# Designing a minibinder for UPF0225 protein DesfrDRAFT_0989

The target is the bacterial UPF0225 protein DesfrDRAFT_0989.

Target sequence: MTDPCPCGSGLSFEACCGPYLDGKPAPTAEALMRSRYTAYARNDMAHLERTLAPRQRAAFRPAETLAWSADVVWTGLTVLAVTDGGPDDDTGVVEFRAAFEKAGEPMTLHERSRFKKKDGCWVYVDGRPGSTEPAPAPAAPKAGRNDPCPCGSGKKYKRCCGR

Starting binder sequence: DEELRKFLDPQDKAPLLFVAHLLRKAAAAGARRLSPRDRRVVRQAVAMLRHKRRVMRADRRRRQ

In silico complex, binder last:
Amino acid sequence: MTDPCPCGSGLSFEACCGPYLDGKPAPTAEALMRSRYTAYARNDMAHLERTLAPRQRAAFRPAETLAWSADVVWTGLTVLAVTDGGPDDDTGVVEFRAAFEKAGEPMTLHERSRFKKKDGCWVYVDGRPGSTEPAPAPAAPKAGRNDPCPCGSGKKYKRCCGR
Amino acid sequence: DEELRKFLDPQDKAPLLFVAHLLRKAAAAGARRLSPRDRRVVRQAVAMLRHKRRVMRADRRRRQ
Repeated sequence: MTDPCPCGSGLSFEACCGPYLDGKPAPTAEALMRSRYTAYARNDMAHLERTLAPRQRAAFRPAETLAWSADVVWTGLTVLAVTDGGPDDDTGVVEFRAAFEKAGEPMTLHERSRFKKKDGCWVYVDGRPGSTEPAPAPAAPKAGRNDPCPCGSGKKYKRCCGR
Repeated sequence: DEELRKFLDPQDKAPLLFVAHLLRKAAAAGARRLSPRDRRVVRQAVAMLRHKRRVMRADRRRRQ
């Protein structure tokens, strides 16, 4: 009897966001962000409140937020990019698109959210609108050390042309 | 206000996006006014934003 996690990780709720909603500290900024999405989807205002940085938390009004959310259905989450935010980092950025419906109207929230670790626990700090389209590819290809070699061998650049 | 936008969290931004959506939809359809349902949604979102602005301004004053 396992429900899939609302965050779309492919794991069950109990194996993904459930422990974090129960109070386990998220180990990464991405895990925190996914848990906050799941909390939105489940109307878990306590989790949202305790995972805000102090300035944001001081302004959080759980009853009013819940009232607005009464007819909101979160319909999907896509993580687009993660910068830092690993277990050993103190800051992290997660860019995502979250789909929801309000009063039957489909909507998308696209945000680049900043997180920090406070007293060993990740919290949401602020965010800005994300890009609506990916940046164009550079005109000239750049082969990173682990990128496929531009010669077309299928090997990593560092093991082929970058030796 | 740019500082207010940085003070908002995603739960504040979703109402703002929805208000903008409703206004664009009404304009595209040539509608004269929003429906009573949509007007209530807009009022609710505005009330949430007014609260955030008030808290932000109070926080700023305490730091002066």

All structures and binding effects described here are computed predictions that only experiments could confirm.

## Helices 1 and 2

Q: What follows from changing binder lysine 25 to tyrosine, in helix 2?

A: The substitution is predicted to be strongly damaging. Lys25 forms a salt bridge with target Glu105, which an uncharged tyrosine cannot preserve. Losing that pairing is a plausible cause, although the variant has no reliable modelled placement to confirm it.

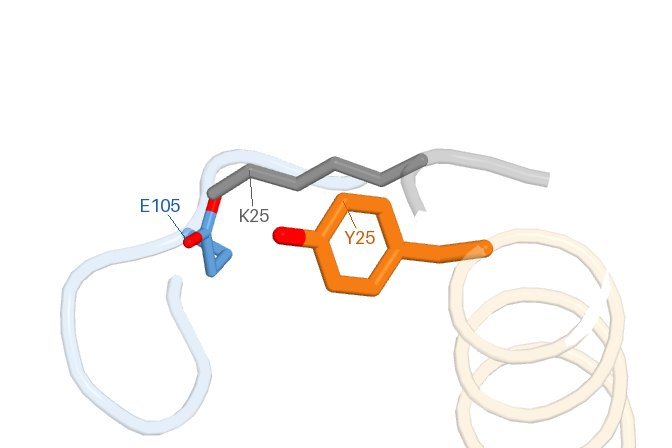
Binder lysine 25 to tyrosine is overlaid on the earlier pose near target Glu105, with the old side chain gray, the new one orange and target residues blue. Here and below, any dashes link polar atoms that lie close in one sampled model; the text follows the consensus of the predictions, so the two can differ.

Q: How does the binder respond to lysine 6 to alanine, in helix 1?

A: This is predicted to be neutral, and the starting design remains the current lead. Lys6 only grazes target Gln56 and Asp126, while Ala6 hydrogen-bonds to Gln56 through its backbone. The long, charged side chain seems to contribute little.

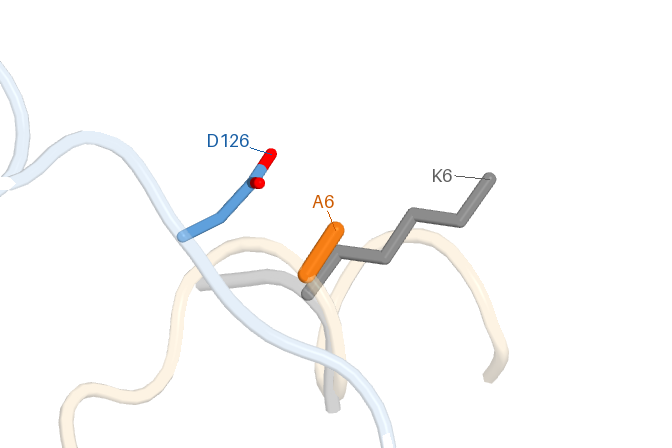
Binder lysine 6 to alanine is shown with target Asp126.

Q: What is the effect of binder leucine 17 to proline, in helix 2?

A: Predicted affinity decreases. Leu17 makes a hydrophobic contact with target Leu109. Proline has less reach and lacks the backbone NH that helps hold a helix together. Either could matter, but the variant's position on the target is uncertain.

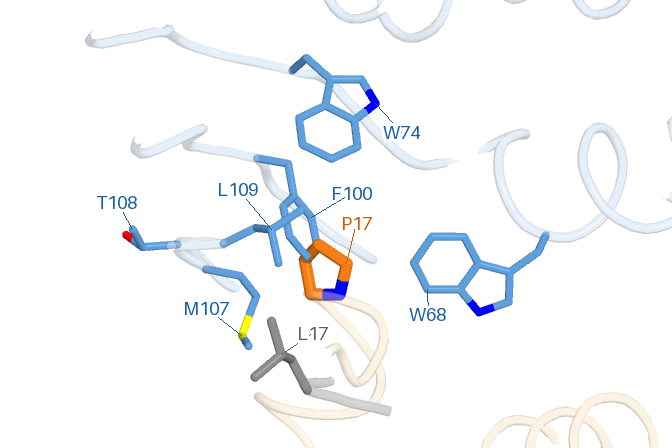
Binder leucine 17 to proline is overlaid on the earlier pose near target Trp68, Phe100, Met107 and Leu109.

## The edge of helix 3

Q: What happens when the binder changes from arginine 37 to glutamine?

A: The predicted effect is negative, and no dependable model of the complex emerges. Arg37 merely brushes target Ala103, so its contacts do not explain the loss.

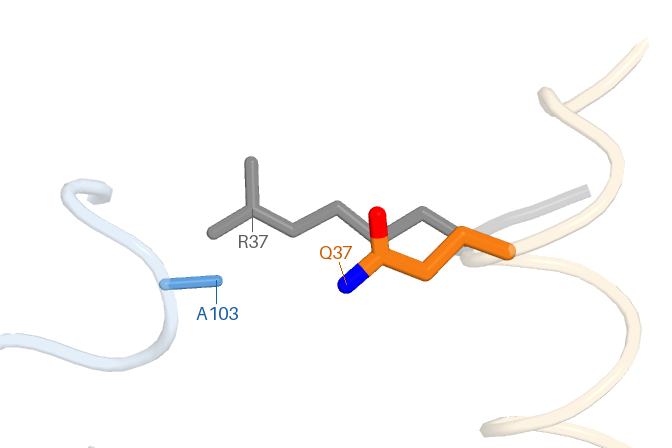
Binder arginine 37 to glutamine is overlaid on the earlier pose beside target Ala103.

## Helices 1 and 2 and their connecting loop

Q: How does binder leucine 17 to valine fare?

A: It brings a large predicted loss, with no clear binding arrangement. Valine is hydrophobic, but it is shorter than leucine and less suited to a helix. Like proline, it may fail to maintain the contact with target Leu109. The contacts do not reveal why it fares worse than proline.

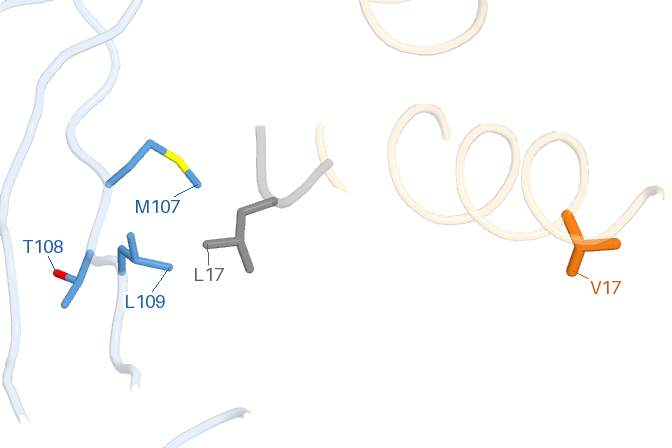
Binder leucine 17 to valine is overlaid on the earlier pose near target Met107, Thr108 and Leu109.

Q: What comes of pairing aspartate 9 to asparagine, in the binder's loop, with leucine 17 to alanine?

A: The pair is predicted to be strongly deleterious. In the current lead, Asp9 rests against target Leu52 and Tyr124, and binder Leu17 against target Leu109; the new contacts are unresolved. Shortening Leu17 is a likely culprit given the earlier variants, but the two substitutions are not separated here.

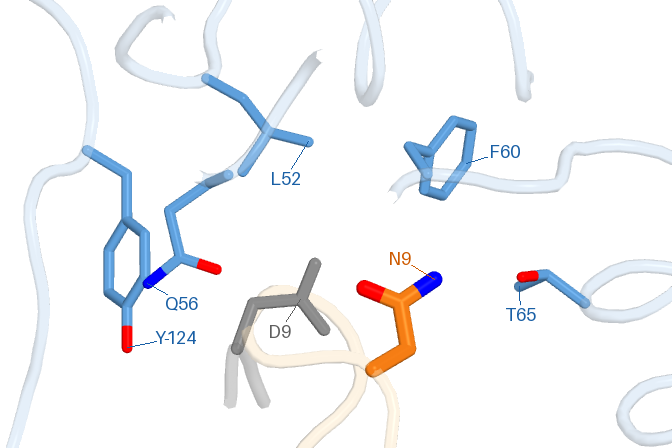
Binder aspartate 9 to asparagine is overlaid on the earlier pose near target Leu52, Gln56 and Tyr124.

Q: What if the binder combines lysine 6 to tyrosine with histidine 21 to tyrosine?

A: Predicted affinity decreases sharply, and the variant cannot be placed reliably. Lys6 has only marginal contacts, whereas His21, in helix 2, lies against target Met107. A bulky tyrosine could crowd either site, since tolerating alanine at position 6 does not imply room for a ring.

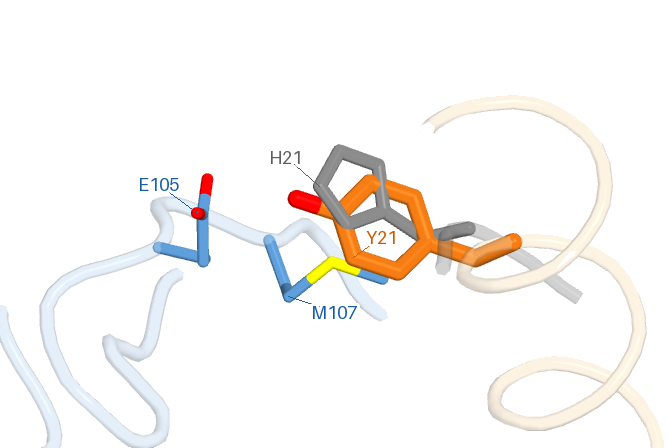
Binder histidine 21 to tyrosine is overlaid on the earlier pose beside target Glu105 and Met107.

Q: What does binder phenylalanine 7 to glutamine do in helix 1?

A: It is predicted to be damaging. Phe7 leans on target Arg55 and Ala59, and its backbone hydrogen-bonds to target Gln56. The Gln7 contacts are uncertain, but a flexible polar chain probably covers this surface less well than a flat ring.

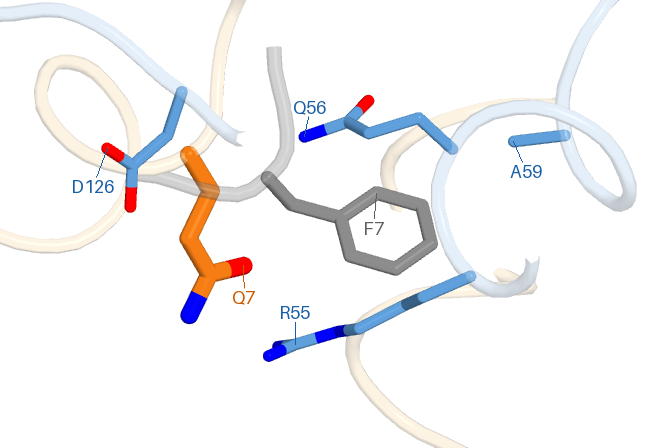
Binder phenylalanine 7 to glutamine is shown with target Arg55, Gln56, Ala59 and Asp126.

## The loop and the helical faces

Q: How does the binder fare with aspartate 9 to asparagine plus glutamine 44 to asparagine, in helix 3?

A: The result is a large predicted gain, and this variant becomes the current lead. Asn9 still touches target Leu52 and Tyr124 and adds a hydrogen bond to target Gln56, as do the backbones of binder Lys6 and Leu8. A neutral amide may suit this partly nonpolar site better than a carboxylate.

The gain comes even though Asn44 gives up the contact Gln44 makes with target Trp68, binder His51 loses a hydrogen bond to target Arg61, and binder Lys6 nears the similarly charged target Arg55. Neither substitution is tested alone, so neither can take sole credit.

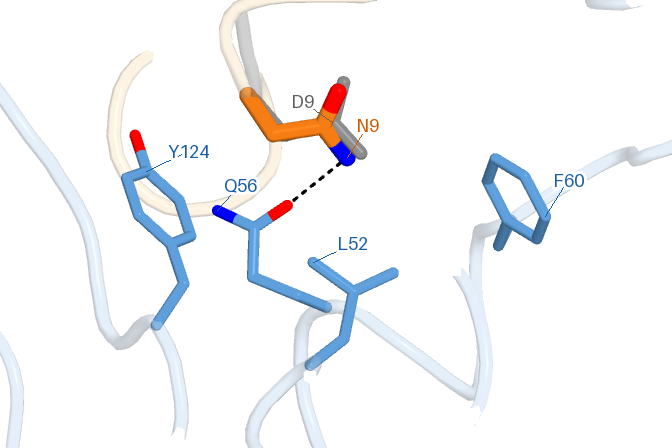
Binder aspartate 9 to asparagine is shown with target Leu52, Gln56, Phe60 and Tyr124.

Q: What is the outcome of binder phenylalanine 18 to threonine, in helix 2?

A: The predicted effect is strongly negative. Phe18 lies across target Lys102, Glu105 and Met107, whose side chains all offer nonpolar stretches. Small, polar threonine probably cannot span them, though its contacts cannot be assigned with confidence.

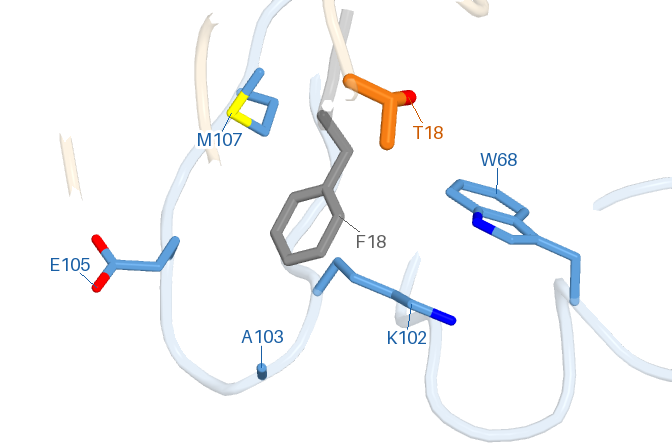
Binder phenylalanine 18 to threonine is overlaid on the earlier pose near target Lys102, Glu105 and Met107.

Q: What about asparagine 9 to phenylalanine in the binder's loop?

A: This is predicted to be highly deleterious. Phe9 touches more of the target, adding Ala59 and Phe60 to Leu52, Gln56 and Tyr124. However, the hydrogen bonds to Gln56 from binder Asn9 and the Lys6 and Leu8 backbones disappear. Extra packing apparently does not compensate for that polar network.

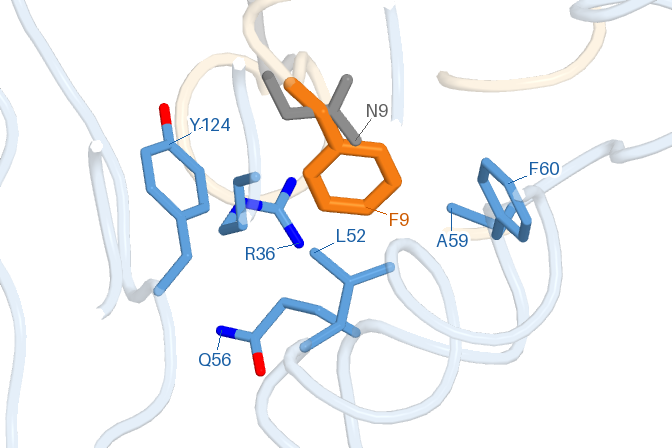
Binder asparagine 9 to phenylalanine is shown with target Leu52, Gln56, Ala59, Phe60 and Tyr124.

Q: How do binder phenylalanine 7 to valine and phenylalanine 18 to valine act together?

A: They produce a large predicted loss and leave the binding arrangement in doubt. The substitutions remove the rings facing target Arg55 and the target patch around Met107, respectively. Their separate effects are unknown, but earlier single substitutions suggest that both sites favor a broad side chain.

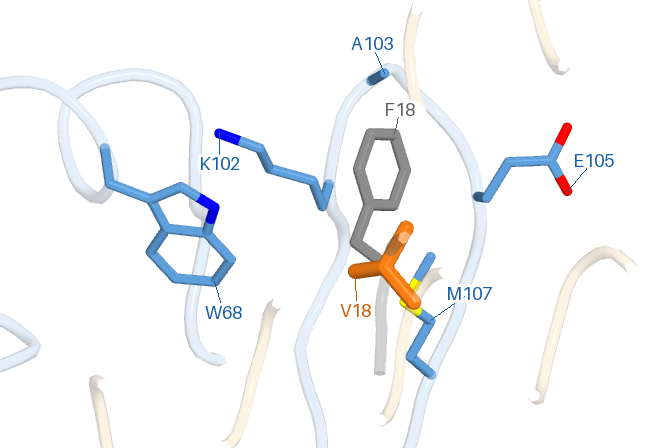
Binder phenylalanine 18 to valine is shown with target Trp68, Lys102, Glu105 and Met107.

Q: What follows from binder phenylalanine 7 to tyrosine?

A: Predicted affinity increases, and Tyr7 joins the current lead. The ring stays against target Arg55, which binder Lys6 now also rests on. Meanwhile, binder Asp59 loses its salt bridge to Arg55, and binder Val55 its contact with target Ala58. Keeping a ring fits the earlier results, but no new hydrogen bond explains the hydroxyl's benefit.

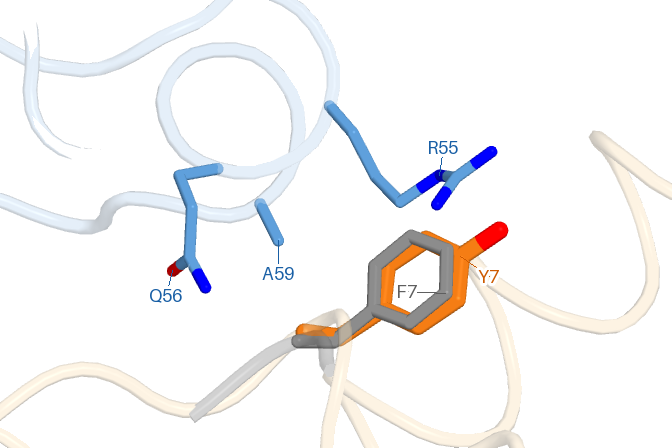
Binder phenylalanine 7 to tyrosine is shown with target Arg55, Gln56 and Ala59.

## Helix 1 and the start of helix 2

Q: What happens with binder arginine 5 to glutamate together with glutamine 11 to glutamate?

A: The combination is predicted to be damaging. In helix 1, Arg5 forms a salt bridge with target Asp126 and touches target Arg128, whereas Glu5 has no stable contact. In helix 2, Glu11 keeps the hydrogen bonds of Gln11 to target Tyr40 and replaces a hydrogen bond to target Arg36 with a salt bridge. Binder Asn9 also loses its hydrogen bond to target Gln56. These losses may outweigh the new charge pair, though either substitution could be responsible.

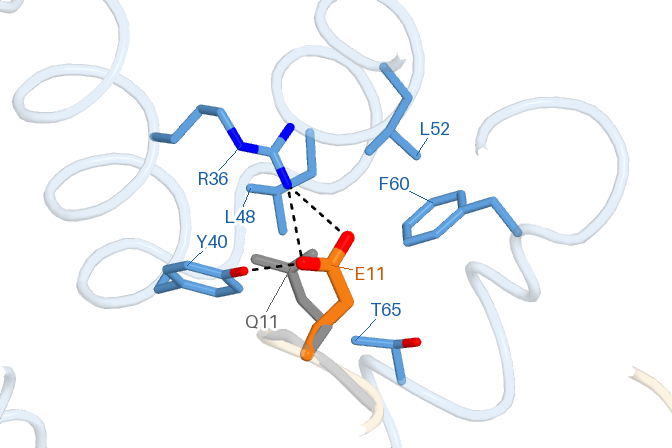
Binder glutamine 11 to glutamate is shown with target Arg36, Tyr40, Phe60 and Thr65.

Q: How does the binder respond to glutamine 11 to methionine plus lysine 13 to serine?

A: Predicted affinity decreases steeply, with no trustworthy placement. Methionine cannot reproduce the side-chain hydrogen bonds from Gln11 to target Arg36 and Tyr40. Lys13 pairs with target Glu111 and hydrogen-bonds to the backbone of target Gly127, and serine lacks its charge and reach. Either loss could explain the result.

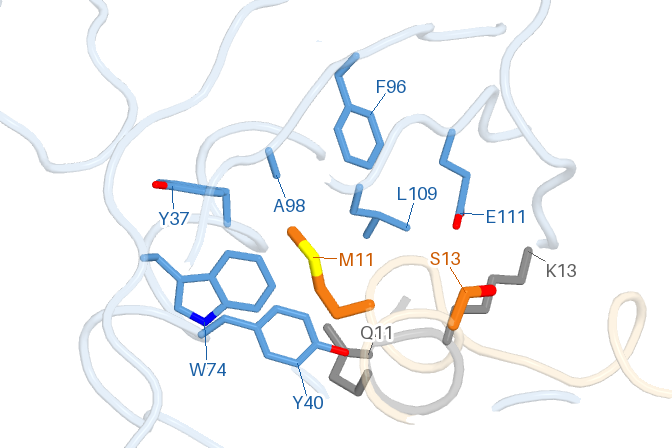
Binder glutamine 11 to methionine and lysine 13 to serine are shown with target Tyr40, Trp74, Leu109 and Glu111.

Q: What is the effect of binder proline 15 to phenylalanine, in helix 2?

A: It is predicted to be beneficial and is carried forward. Both residues contact target Trp68, but phenylalanine offers a broader surface and restores a backbone NH, either of which may help. Binder Ala14 gains contact with target Trp74, and binder Arg5 a hydrogen bond to the backbone of target Gly127. Binder Asn9 now bonds to target Gln56 through its backbone instead of its side chain and leaves target Leu52 and Tyr124, so the effect may not be purely local.

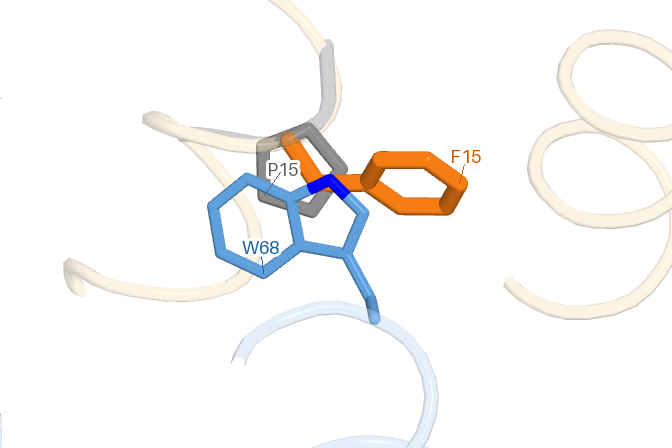
Binder proline 15 to phenylalanine is shown with target Trp68.

## The whole interface

The best design overall carries phenylalanine 7 to tyrosine, aspartate 9 to asparagine, proline 15 to phenylalanine and glutamine 44 to asparagine. It shows a large predicted gain over the start, with a confidently modelled interface.

Final binder sequence: DEELRKYLNPQDKAFLLFVAHLLRKAAAAGARRLSPRDRRVVRNAVAMLRHKRRVMRADRRRRQ

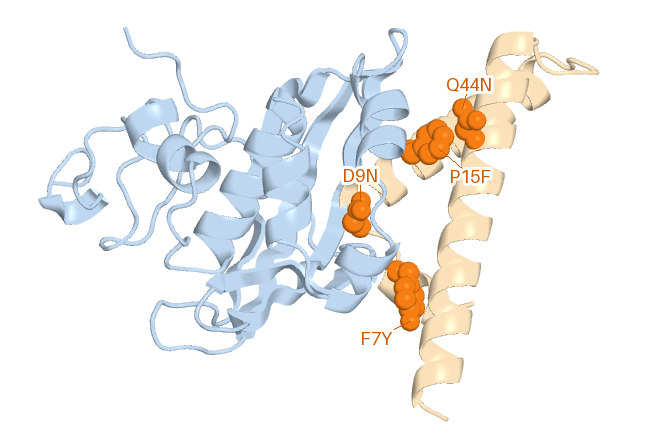
The final complex is shown with the target pale blue, the binder pale orange and side chains that differ from the start as orange spheres.

The predictions favor aromatic side chains at binder positions 7, 15 and 18, facing target Arg55, Trp68 and the Lys102 and Met107 patch, respectively, and leucine at position 17 against target Leu109. They also favor a loop that hydrogen-bonds to target Gln56, with a small neutral amide at binder position 9. Lysine at binder position 25 appears to suit target Glu105. Paired substitutions give less direct support for binder Arg5 and Lys13 opposite target Asp126 and Glu111, and for binder Gln11 beside target Tyr40.

On the binder, the predictions argue against shortening Leu17, removing the rings at positions 7 and 18, placing a bulky ring at position 9, or giving up Lys25 or the seemingly peripheral Arg37.